Target, a CSD domain-containing protein from Acidaminococcaceae (possibly one domain of it): MEKFAVTINFHGNYGYIEYDPDTKTADVHLGLEGPKAAVEKYLAEPHTFKVACGETIRDFKEVTLQPLENLESFQLCLTRMWVAIDVRVEWSMPPGMAENL

Starting binder, a 124-residue nanobody: QVQLVESGGGMVQPGGSLRLSCAASGFTFSNSIMSWVRRAPGKGPEWVSTILAKGGGTSYADSVKGRFTISRDNAKNTLYLQMNSLKPEDTALYYCTALVQVRRGRVIVMRFYWGQGTQVTVSS

Modelled complex:
């Protein structure tokens, strides 16, 4: 099974997460010890999402995800990491757009 | 080459509705997690909603929960955002984004791609 790599950014300090879905483990590479530990903790603990169900946007259920359990859980938990711990998944924006942020 | 083309933006009064579309090409759409991100004037980007590759796994920012619905049609390679009960604070340039998986040897690298955006303006 393939491993997955994701670039991360904490206030201009770039690093990456290498995720192995077979072993359910991740290696976090970030030069700042505080933010690195925050990412490691974020990936080690469960997160609850309000997920739309049925045909109406008012029907939500709570789903608890373990970030390392599988690829879908990993990806969904990554979408909230910026809000939770101020570490962003790096966005590969079209040339020029990234510079305007 | 990856392309994301948004459409369906426009001007609408508060309380109105719009449906945004994003046509995707150049990658395996059904394998990609898709998101909507918006950028209001003078502000940085704000995440709006995410939908998993298979659909069903959707999530929303608190500011849009109950009003916006993300959906996808994998047969048409199209992402949608149904926006109801629009407010002036929803005024922004709305971007379609794709998390595209690219094999690099034994590792899958995930990269984000953006469209050019579609403008939504909510005002009296």
């Amino acid at each position: 099974m393939e491993k997955f790599a994701v670039t991360i950014n904490f206030h201009g300090n770039y690093g990456y997460i290498e995720y192995d879905p077979d072993t359910k483990t991740a290696d976090v590479h970030l030069g700042l010890e505080g933010p690195k530990a925050a990412v490691e903790k974020y990936l080690a603990e469960p997160h609850t999402f309000k997920v739309a169900c049925g045909e109406t946007i008012r029907d939500f259920k709570e789903v608890t995800l373990q970030p390392l359990e599988n690829l879908e859980s990993f990806q969904l938990c990554l979408t909230r990491m910026w809000v939770a711990i101020d570490v962003r998944v790096e966005w590969s924006m079209p040339p020029g757009m990234a510079e305007n942020l | 080459q990856v392309q994301l083309v948004e459409s369906g933006g426009g001007m609408v009064q508060p309380g109105g509705s719009l449906r945004l579309s994003c046509a995707a090409s150049g990658f395996t759409f059904s394998n990609s997690i898709m998101s909507w991100v918006r950028r209001a004037p003078g502000k940085g980007p704000e995440w709006v909603s995410t939908i998993l590759a298979k659909g069903g796994g959707t999530s929303y920012a608190d500011s849009v929960k109950g009003r916006f619905t993300i959906s996808r049609d994998n047969a048409k390679n199209t992402l949608y955002l149904q926006m109801n009960s629009l407010k002036p604070e929803d005024t922004a340039l709305y971007y379609c984004t794709a998390l595209v998986q690219v094999r690099r040897g034994r590792v899958i690298v995930m990269r984000f791609y953006w469209g050019q955006g579609t403008q939504v303006t909510v005002s009296s």

The site on the target includes a strand from Lys3 to Thr7, strand residues Phe49 to Ala52, a helical stretch from Leu71 to Val83, and a loop from Val89 to Ser92. Numbering runs sequentially along each chain, with no antibody scheme, and residues belong to the binder unless marked as the target's. All structures and outcomes here are computed predictions, not measurements.

## Mutant 1

Thr58Ile + Phe112Glu alters CDR2 and CDR3. The starting design has no reliable placement on the target, so neither old residue has known contacts. The mutant is predicted to perform worse than the start, which remains the incumbent, meaning the best design so far. It is also unplaced, leaving no contacts to explain the drop.

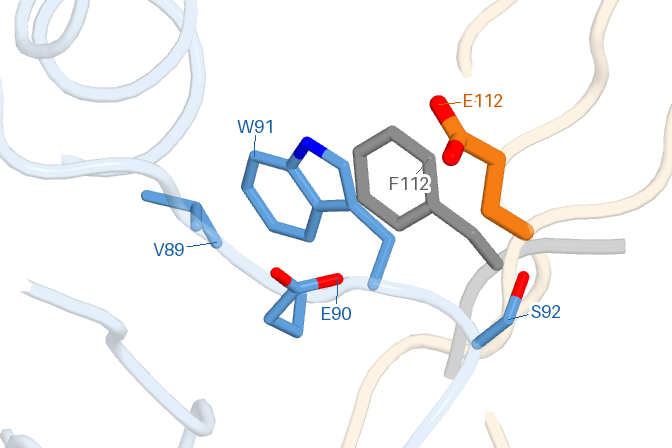
Phe112Glu by target Val89 to Ser92, with the old side chain gray, the new one orange and target residues blue. Dashes in these pictures mark polar contacts in a single prediction; a bond that most other predictions lack is treated as absent in the text.

## Mutant 2

Ile33Arg + Thr58Ala + Tyr113Trp changes one residue in each CDR, again with no known contacts. Affinity is estimated to be lower than the incumbent's. No dependable pose emerges, and the effects of the added charge, lost hydroxyl and larger ring cannot be separated.

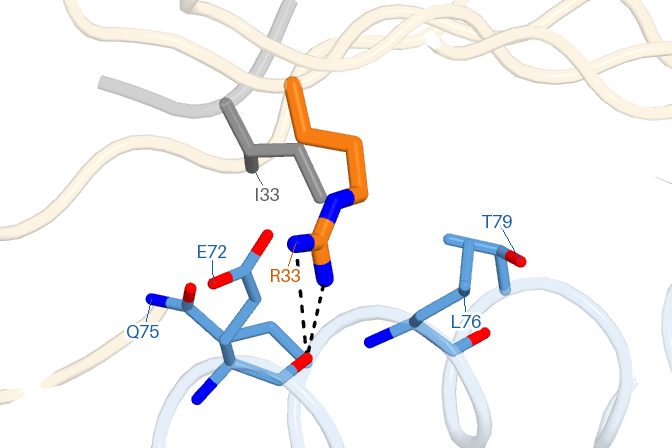
Ile33Arg with target Glu72, Gln75, Leu76 and Thr79.

## Mutant 3

Leu52Met + Phe112Tyr + Tyr113Phe makes three conservative swaps in the unplaced start. Predicted binding holds, and the incumbent stays. The pose is still uncertain, perhaps because the chemistry has changed so little.

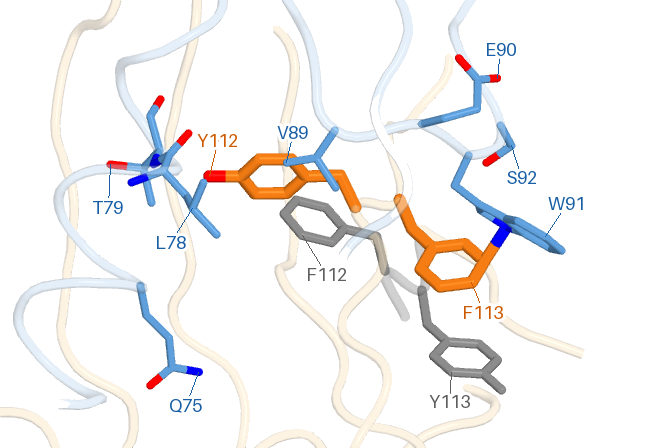
Phe112Tyr + Tyr113Phe with target Gln75, Leu78, Thr79 and Val89 to Ser92.

## Mutant 4

Ile33Pro + Gly55Ser + Phe112Val puts a rigid residue in CDR1, a hydroxyl in CDR2 and a smaller hydrophobe in CDR3, at positions without known partners. The computed call is favorable, and this becomes the incumbent.

A clear pose now appears. Pro33 rests against target Gln75, Ser55 hydrogen-bonds to target Glu72 through backbone and side chain, and Val112 meets target Val89. Serine plausibly suits the carboxylate and valine its nonpolar neighbor, but no single swap can take the credit.

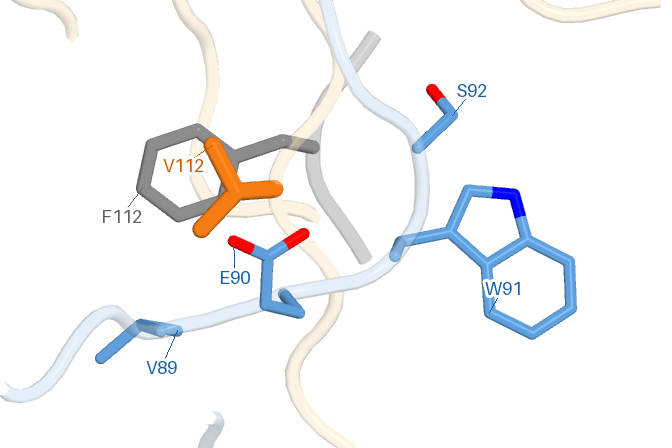
Phe112Val with target Val89 to Ser92.

## Mutant 5

Leu52Asn + Arg106Asp + Val109Thr replaces a leucine lying against target Glu72 and Leu76. Arg106 only grazes target Glu2 and Lys3, as Val109 does target Ala5. The mutant likely ranks far below the incumbent as a binder. Its pose is unresolved. Asparagine may cover the helix poorly, and aspartate may repel target Glu2.

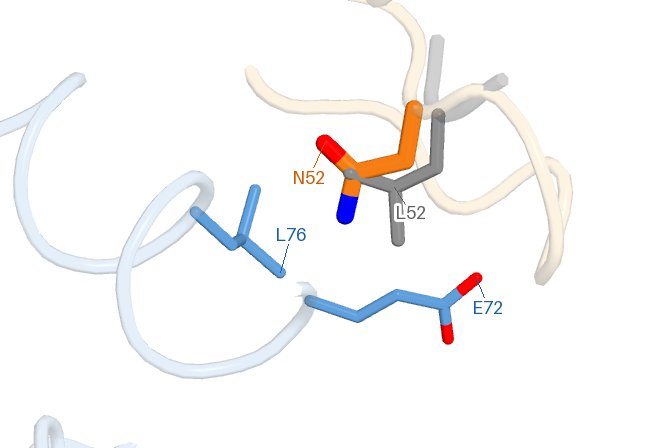
Leu52Asn with target Glu72 and Leu76.

## Mutant 6

Ile108Thr changes a CDR3 residue that contacts target Glu2 and Phe4 and pairs its backbone with target Lys3 and Ala5. In the prediction, it performs worse than the incumbent. The binder can no longer be placed reliably. Threonine keeps the branching that suits a strand but is smaller and polar, suggesting that the pairing needs hydrophobic support against target Phe4.

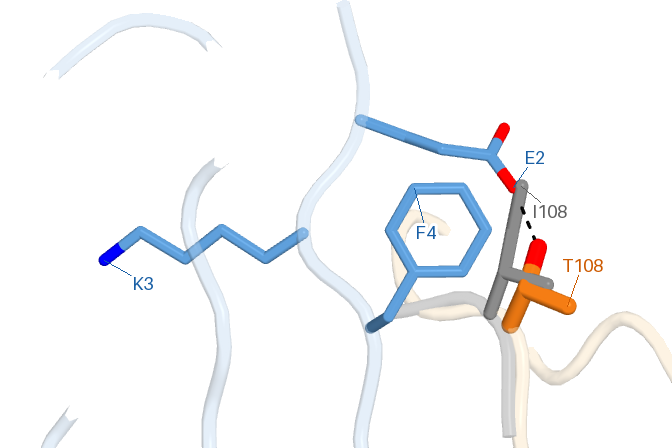
Ile108Thr with target Glu2, Lys3 and Phe4.

## Mutant 7

Arg106Lys + Arg111Trp + Tyr113Trp alters CDR3, where Arg106 skims target Glu2 and Lys3, and Arg111 and Tyr113 lean on target Trp91. Estimated affinity is close to that of the incumbent, which stays. Lys106 remains peripheral, Trp111 keeps the contact with target Trp91, and Trp113 has no consistent partner. Extra aromatic bulk seems to add little here.

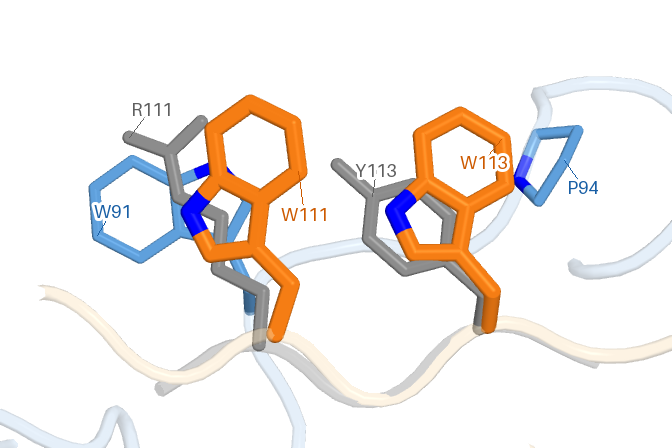
Arg111Trp + Tyr113Trp with target Trp91 and Pro94.

## Mutant 8

Pro33Ile + Arg111Thr + Val112Glu replaces residues touching target Gln75, Trp91 and Val89, respectively. Modelled binding worsens sharply, and the pose becomes uncertain. A charge beside the nonpolar target Val89 is a plausible cause, though the other swaps could contribute.

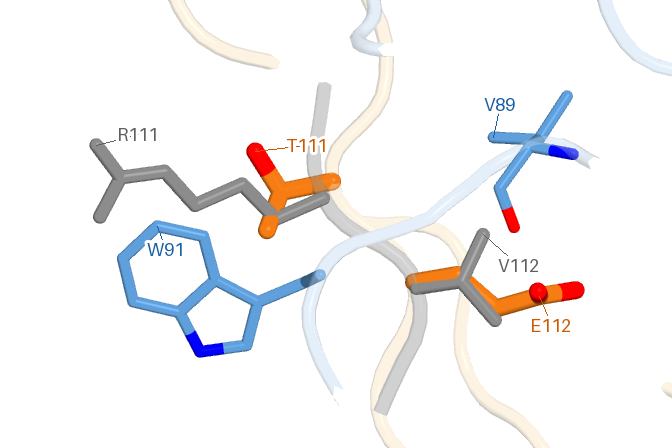
Arg111Thr + Val112Glu overlaid on the earlier design's pose, with target Val89 and Trp91.

## Mutant 9

Ser55Tyr + Arg103Asn replaces the serine bonded to target Glu72 and an arginine salt-bridged to target Glu2. The predicted effect on binding is strongly unfavorable. No trustworthy pose remains. Tyrosine is probably too long to reproduce serine's bonding, and neutral asparagine cannot form a salt bridge, so either could be responsible.

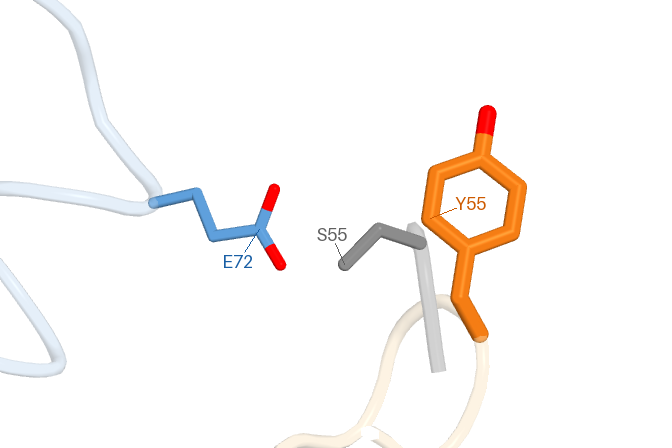
Ser55Tyr with target Glu72.

## Mutant 10

Pro33Ile + Arg111Asn + Val112Pro revisits the residues on target Gln75, Trp91 and Val89. The mutant is expected to rank alongside the incumbent, which is retained. Ile33 and Asn111 keep the old partners, while Pro112 spans target Val89, Glu90 and Trp91. Because Ile33 is tolerated here, suspicion in mutant 8 shifts toward Glu112 or Thr111.

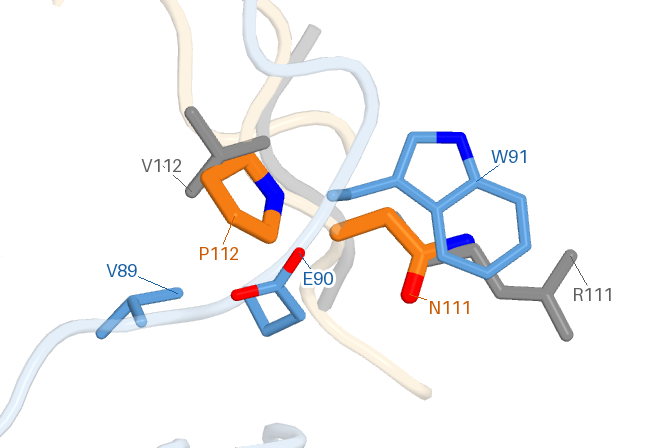
Arg111Asn + Val112Pro with target Val89, Glu90 and Trp91.

## Mutant 11

Thr50Leu + Arg103His + Val107Ile affects three contacts: Thr50 with target Leu76 and Thr79, the Arg103 bridge to target Glu2, and Val107 with target Lys3 to Ala5. It is predicted to perform far worse than the incumbent. With no firm pose, the cause is open: larger side chains may crowd the helix or strand, and mostly neutral histidine is a poor substitute in a salt bridge.

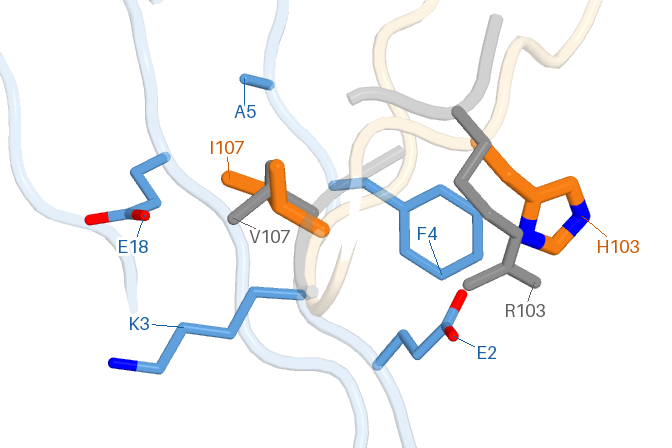
Arg103His + Val107Ile with target Glu2 to Ala5 and Glu18.

## Mutant 12

In Thr58Trp + Gln101His + Met110Trp, the outgoing Thr58 pairs its backbone with target Ala52, and Gln101 brushes target Phe4, Leu71 and Gln75. Met110 sits against target Phe4 and Phe74 and pairs with target Ala5. Affinity is estimated to be far below the incumbent's. The placement is lost, possibly because a rigid indole cannot fit where flexible methionine lay, although the swaps are not separated.

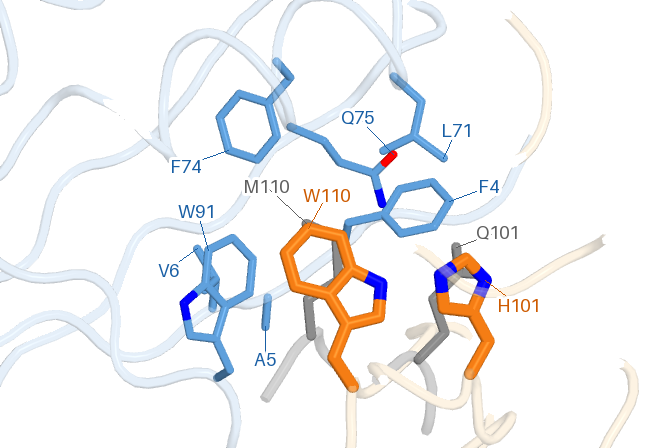
Gln101His + Met110Trp with target Phe4, Val6, Leu71, Phe74 and Gln75.

## Mutant 13

Thr58Ile + Met110Leu puts aliphatic side chains on the same two residues that pair with target Ala52 and Ala5. Computed binding holds, and neither swap is carried forward. Ile58 makes only light contact with target Lys50 to Ala52. Leu110 keeps methionine's contacts and adds target Val6, so this hydrophobic patch appears to accept a side chain of similar size.

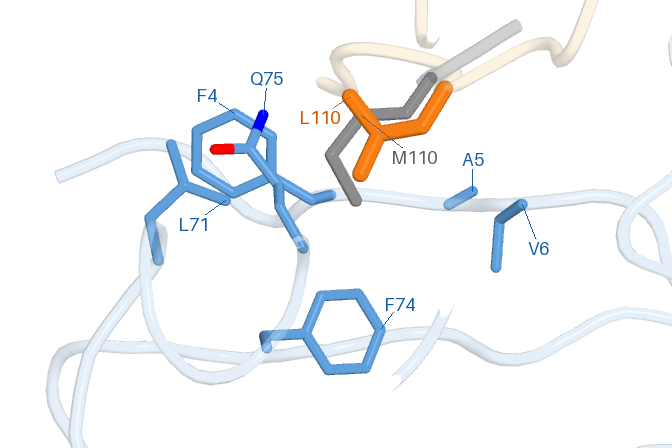
Met110Leu with target Phe4, Ala5, Val6 and Phe74.

## Mutant 14

Gly57Thr adds a side chain to a CDR2 position with no consistent target contact. The computed call is favorable, making this the incumbent. Thr57 now rests on target Val51. The gain belongs to this one swap, probably through added nonpolar contact and perhaps a less flexible backbone.

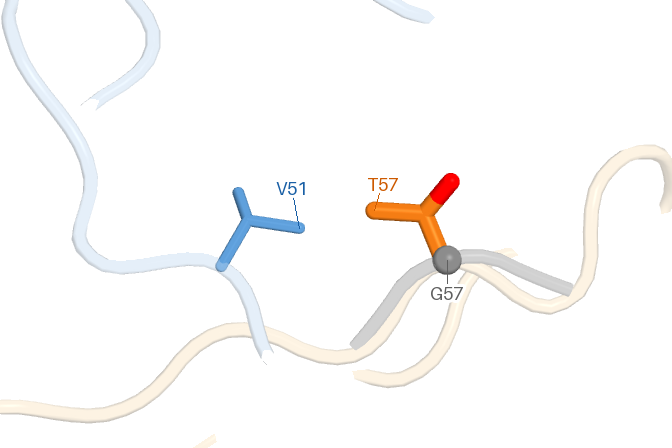
Gly57Thr with target Val51.

## Mutant 15

Arg106Lys + Arg111Ser replaces two arginines. In the current incumbent, Arg106 grazes target Glu2 and Lys3, and Arg111 lies against target Met93. The mutant is predicted to rank far above the incumbent and takes its place.

Ser111 hydrogen-bonds to target Thr7, and Met110 gains a backbone bond to the same residue. Lys106 only skims target Lys3, and Lys54 loses a backbone bond to target Glu72. A small serine may let CDR3 pair further along the target strand. It is the likelier contributor, since Lys106 also appears in the neutral mutant 7, but neither swap is tested alone.

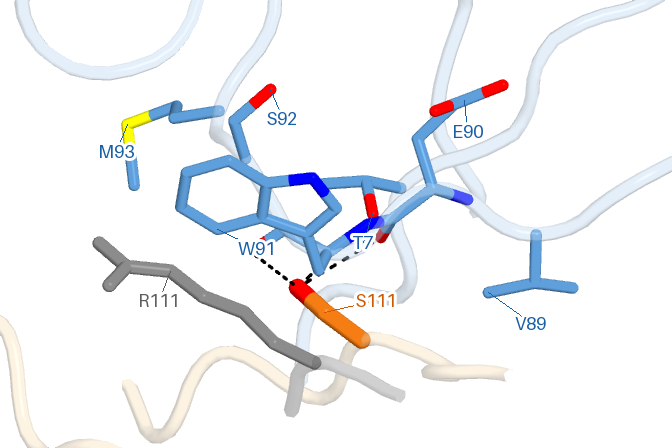
Arg111Ser with target Thr7 and Val89 to Met93.

## Mutant 16

Val107Leu + Tyr113Leu replaces a valine against target Phe4, Ala5 and Leu101, and a tyrosine lightly touching target Trp91 and Ser92. Its modelled performance is far worse than the incumbent's. Leu107 trades target Leu101 for Lys3, and Leu113 settles on target Trp91. Despite gains elsewhere, both hydrogen bonds to target Thr7 disappear, which may explain the drop.

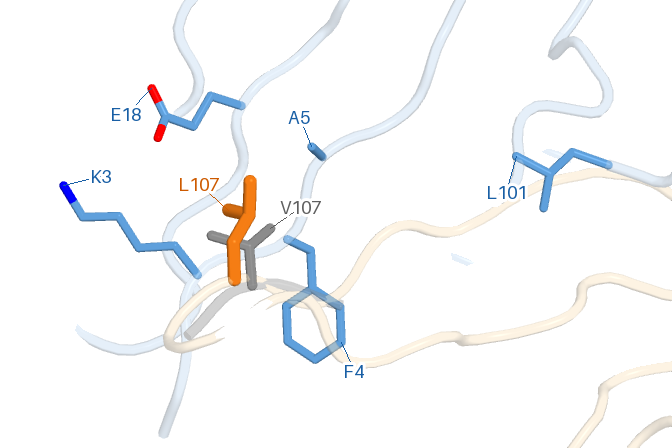
Val107Leu with target Lys3, Phe4, Ala5 and Leu101.

## Mutant 17

Thr50Ser + Tyr113Leu repeats the tyrosine swap and trims Thr50, which contacts target Leu76 and Thr79 and hydrogen-bonds to the latter. Estimated affinity is much lower than the incumbent's.

Ser50 keeps the hydrogen bond but loses the packing, and Ser59 loses its bond to target Lys50. Leu113 again meets target Trp91, and both bonds to target Thr7 again vanish. The repetition implicates Leu113, though the missing methyl at position 50 may also matter.

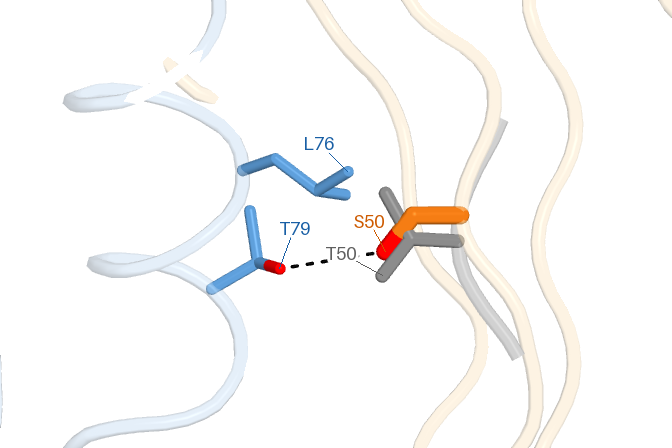
Thr50Ser with target Leu76 and Thr79.

## Mutant 18

Leu52Gly + Met110Leu + Val112Glu changes three hydrophobes: Leu52 on target Glu72 and Leu76, Met110 on target Phe4, Val6 and Phe74, and Val112 on target Trp82 and Val89. Predicted binding worsens.

The pose shifts and CDR2 sheds several contacts, with Gly52 just brushing target Leu76. Leu110 keeps its packing but loses the bond to target Thr7, while Glu112 exchanges its packing for a backbone bond to target Ser92. Given mutant 13, lost hydrophobic contact at 52 and 112 seems the likelier cause.

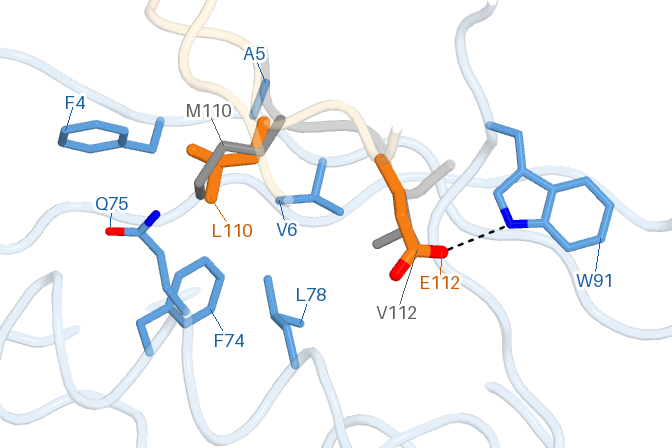
Met110Leu + Val112Glu with target Phe4, Val6, Phe74, Leu78 and Trp91.

## Mutant 19

Ser59Trp replaces a serine that touches target Phe49 and Leu76 and hydrogen-bonds to the backbone of target Lys50. The computed verdict is unfavorable. Trp59 additionally reaches target Val51, Val63 and Leu65, but the hydrogen bond goes, and Thr50, Leu52 and Thr57 each lose a contact. The large ring probably gains its own contacts by displacing its neighbors.

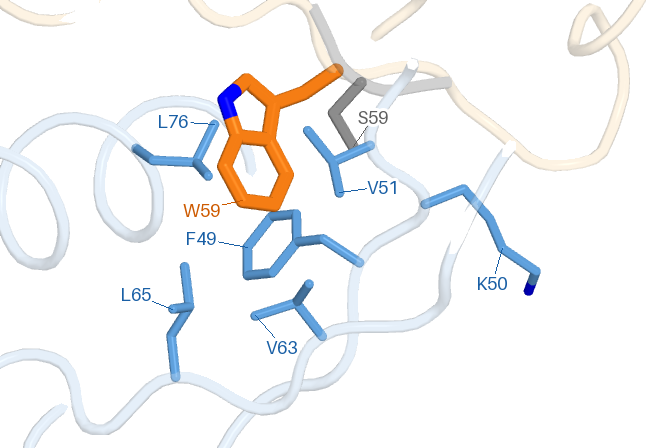
Ser59Trp with target Phe49, Lys50, Val51, Val63, Leu65 and Leu76.

## The final design

The best design overall is mutant 15, carrying Ile33Pro + Gly55Ser + Gly57Thr + Arg106Lys + Arg111Ser + Phe112Val. It is predicted to bind far better than the start, with a confidently modelled interface.

Final sequence: QVQLVESGGGMVQPGGSLRLSCAASGFTFSNSPMSWVRRAPGKGPEWVSTILAKSGTTSYADSVKGRFTISRDNAKNTLYLQMNSLKPEDTALYYCTALVQVRRGKVIVMSVYWGQGTQVTVSS

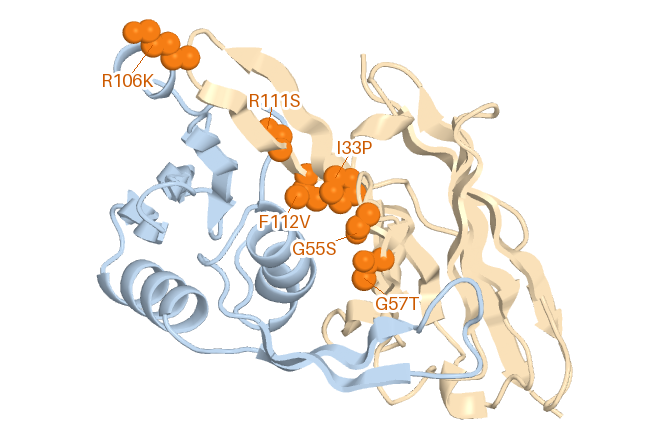
The final complex, with the target pale blue, the binder pale orange and side chains that differ from the start as orange spheres.

## What this target wants

The predictions favor a CDR3 that pairs along target Lys3 to Thr7 through the backbones of residues 108 and 110. Keep Val107 and Ile108 against target Phe4, a medium hydrophobe such as methionine at 110, and a small hydrogen-bonding serine at 111. Position 112 suits a compact nonpolar residue near target Trp82 and Val89. Arg103 supplies a positive charge for target Glu2.

In CDR2, they favor modest side chains that fit together: Thr50 and Leu52 on the target helix around Leu76, Ser55 bonded to target Glu72, Thr57 on target Val51, and Ser59 bonded to the backbone of target Lys50. Untested framework contacts extend the interface, including Val37, Pro45, Trp47 and Trp114 around target Arg80 to Val83, and Tyr60 and Asp62 at target Lys50.

Single swaps argue against threonine at 108 and tryptophan at 59. Combined swaps, with less certainty, argue against Glu112, Leu113, tryptophan at 110, and replacing Arg103 or making position 52 small or polar. Added contact at one residue is not favored when it costs the surrounding hydrogen bonds and packing.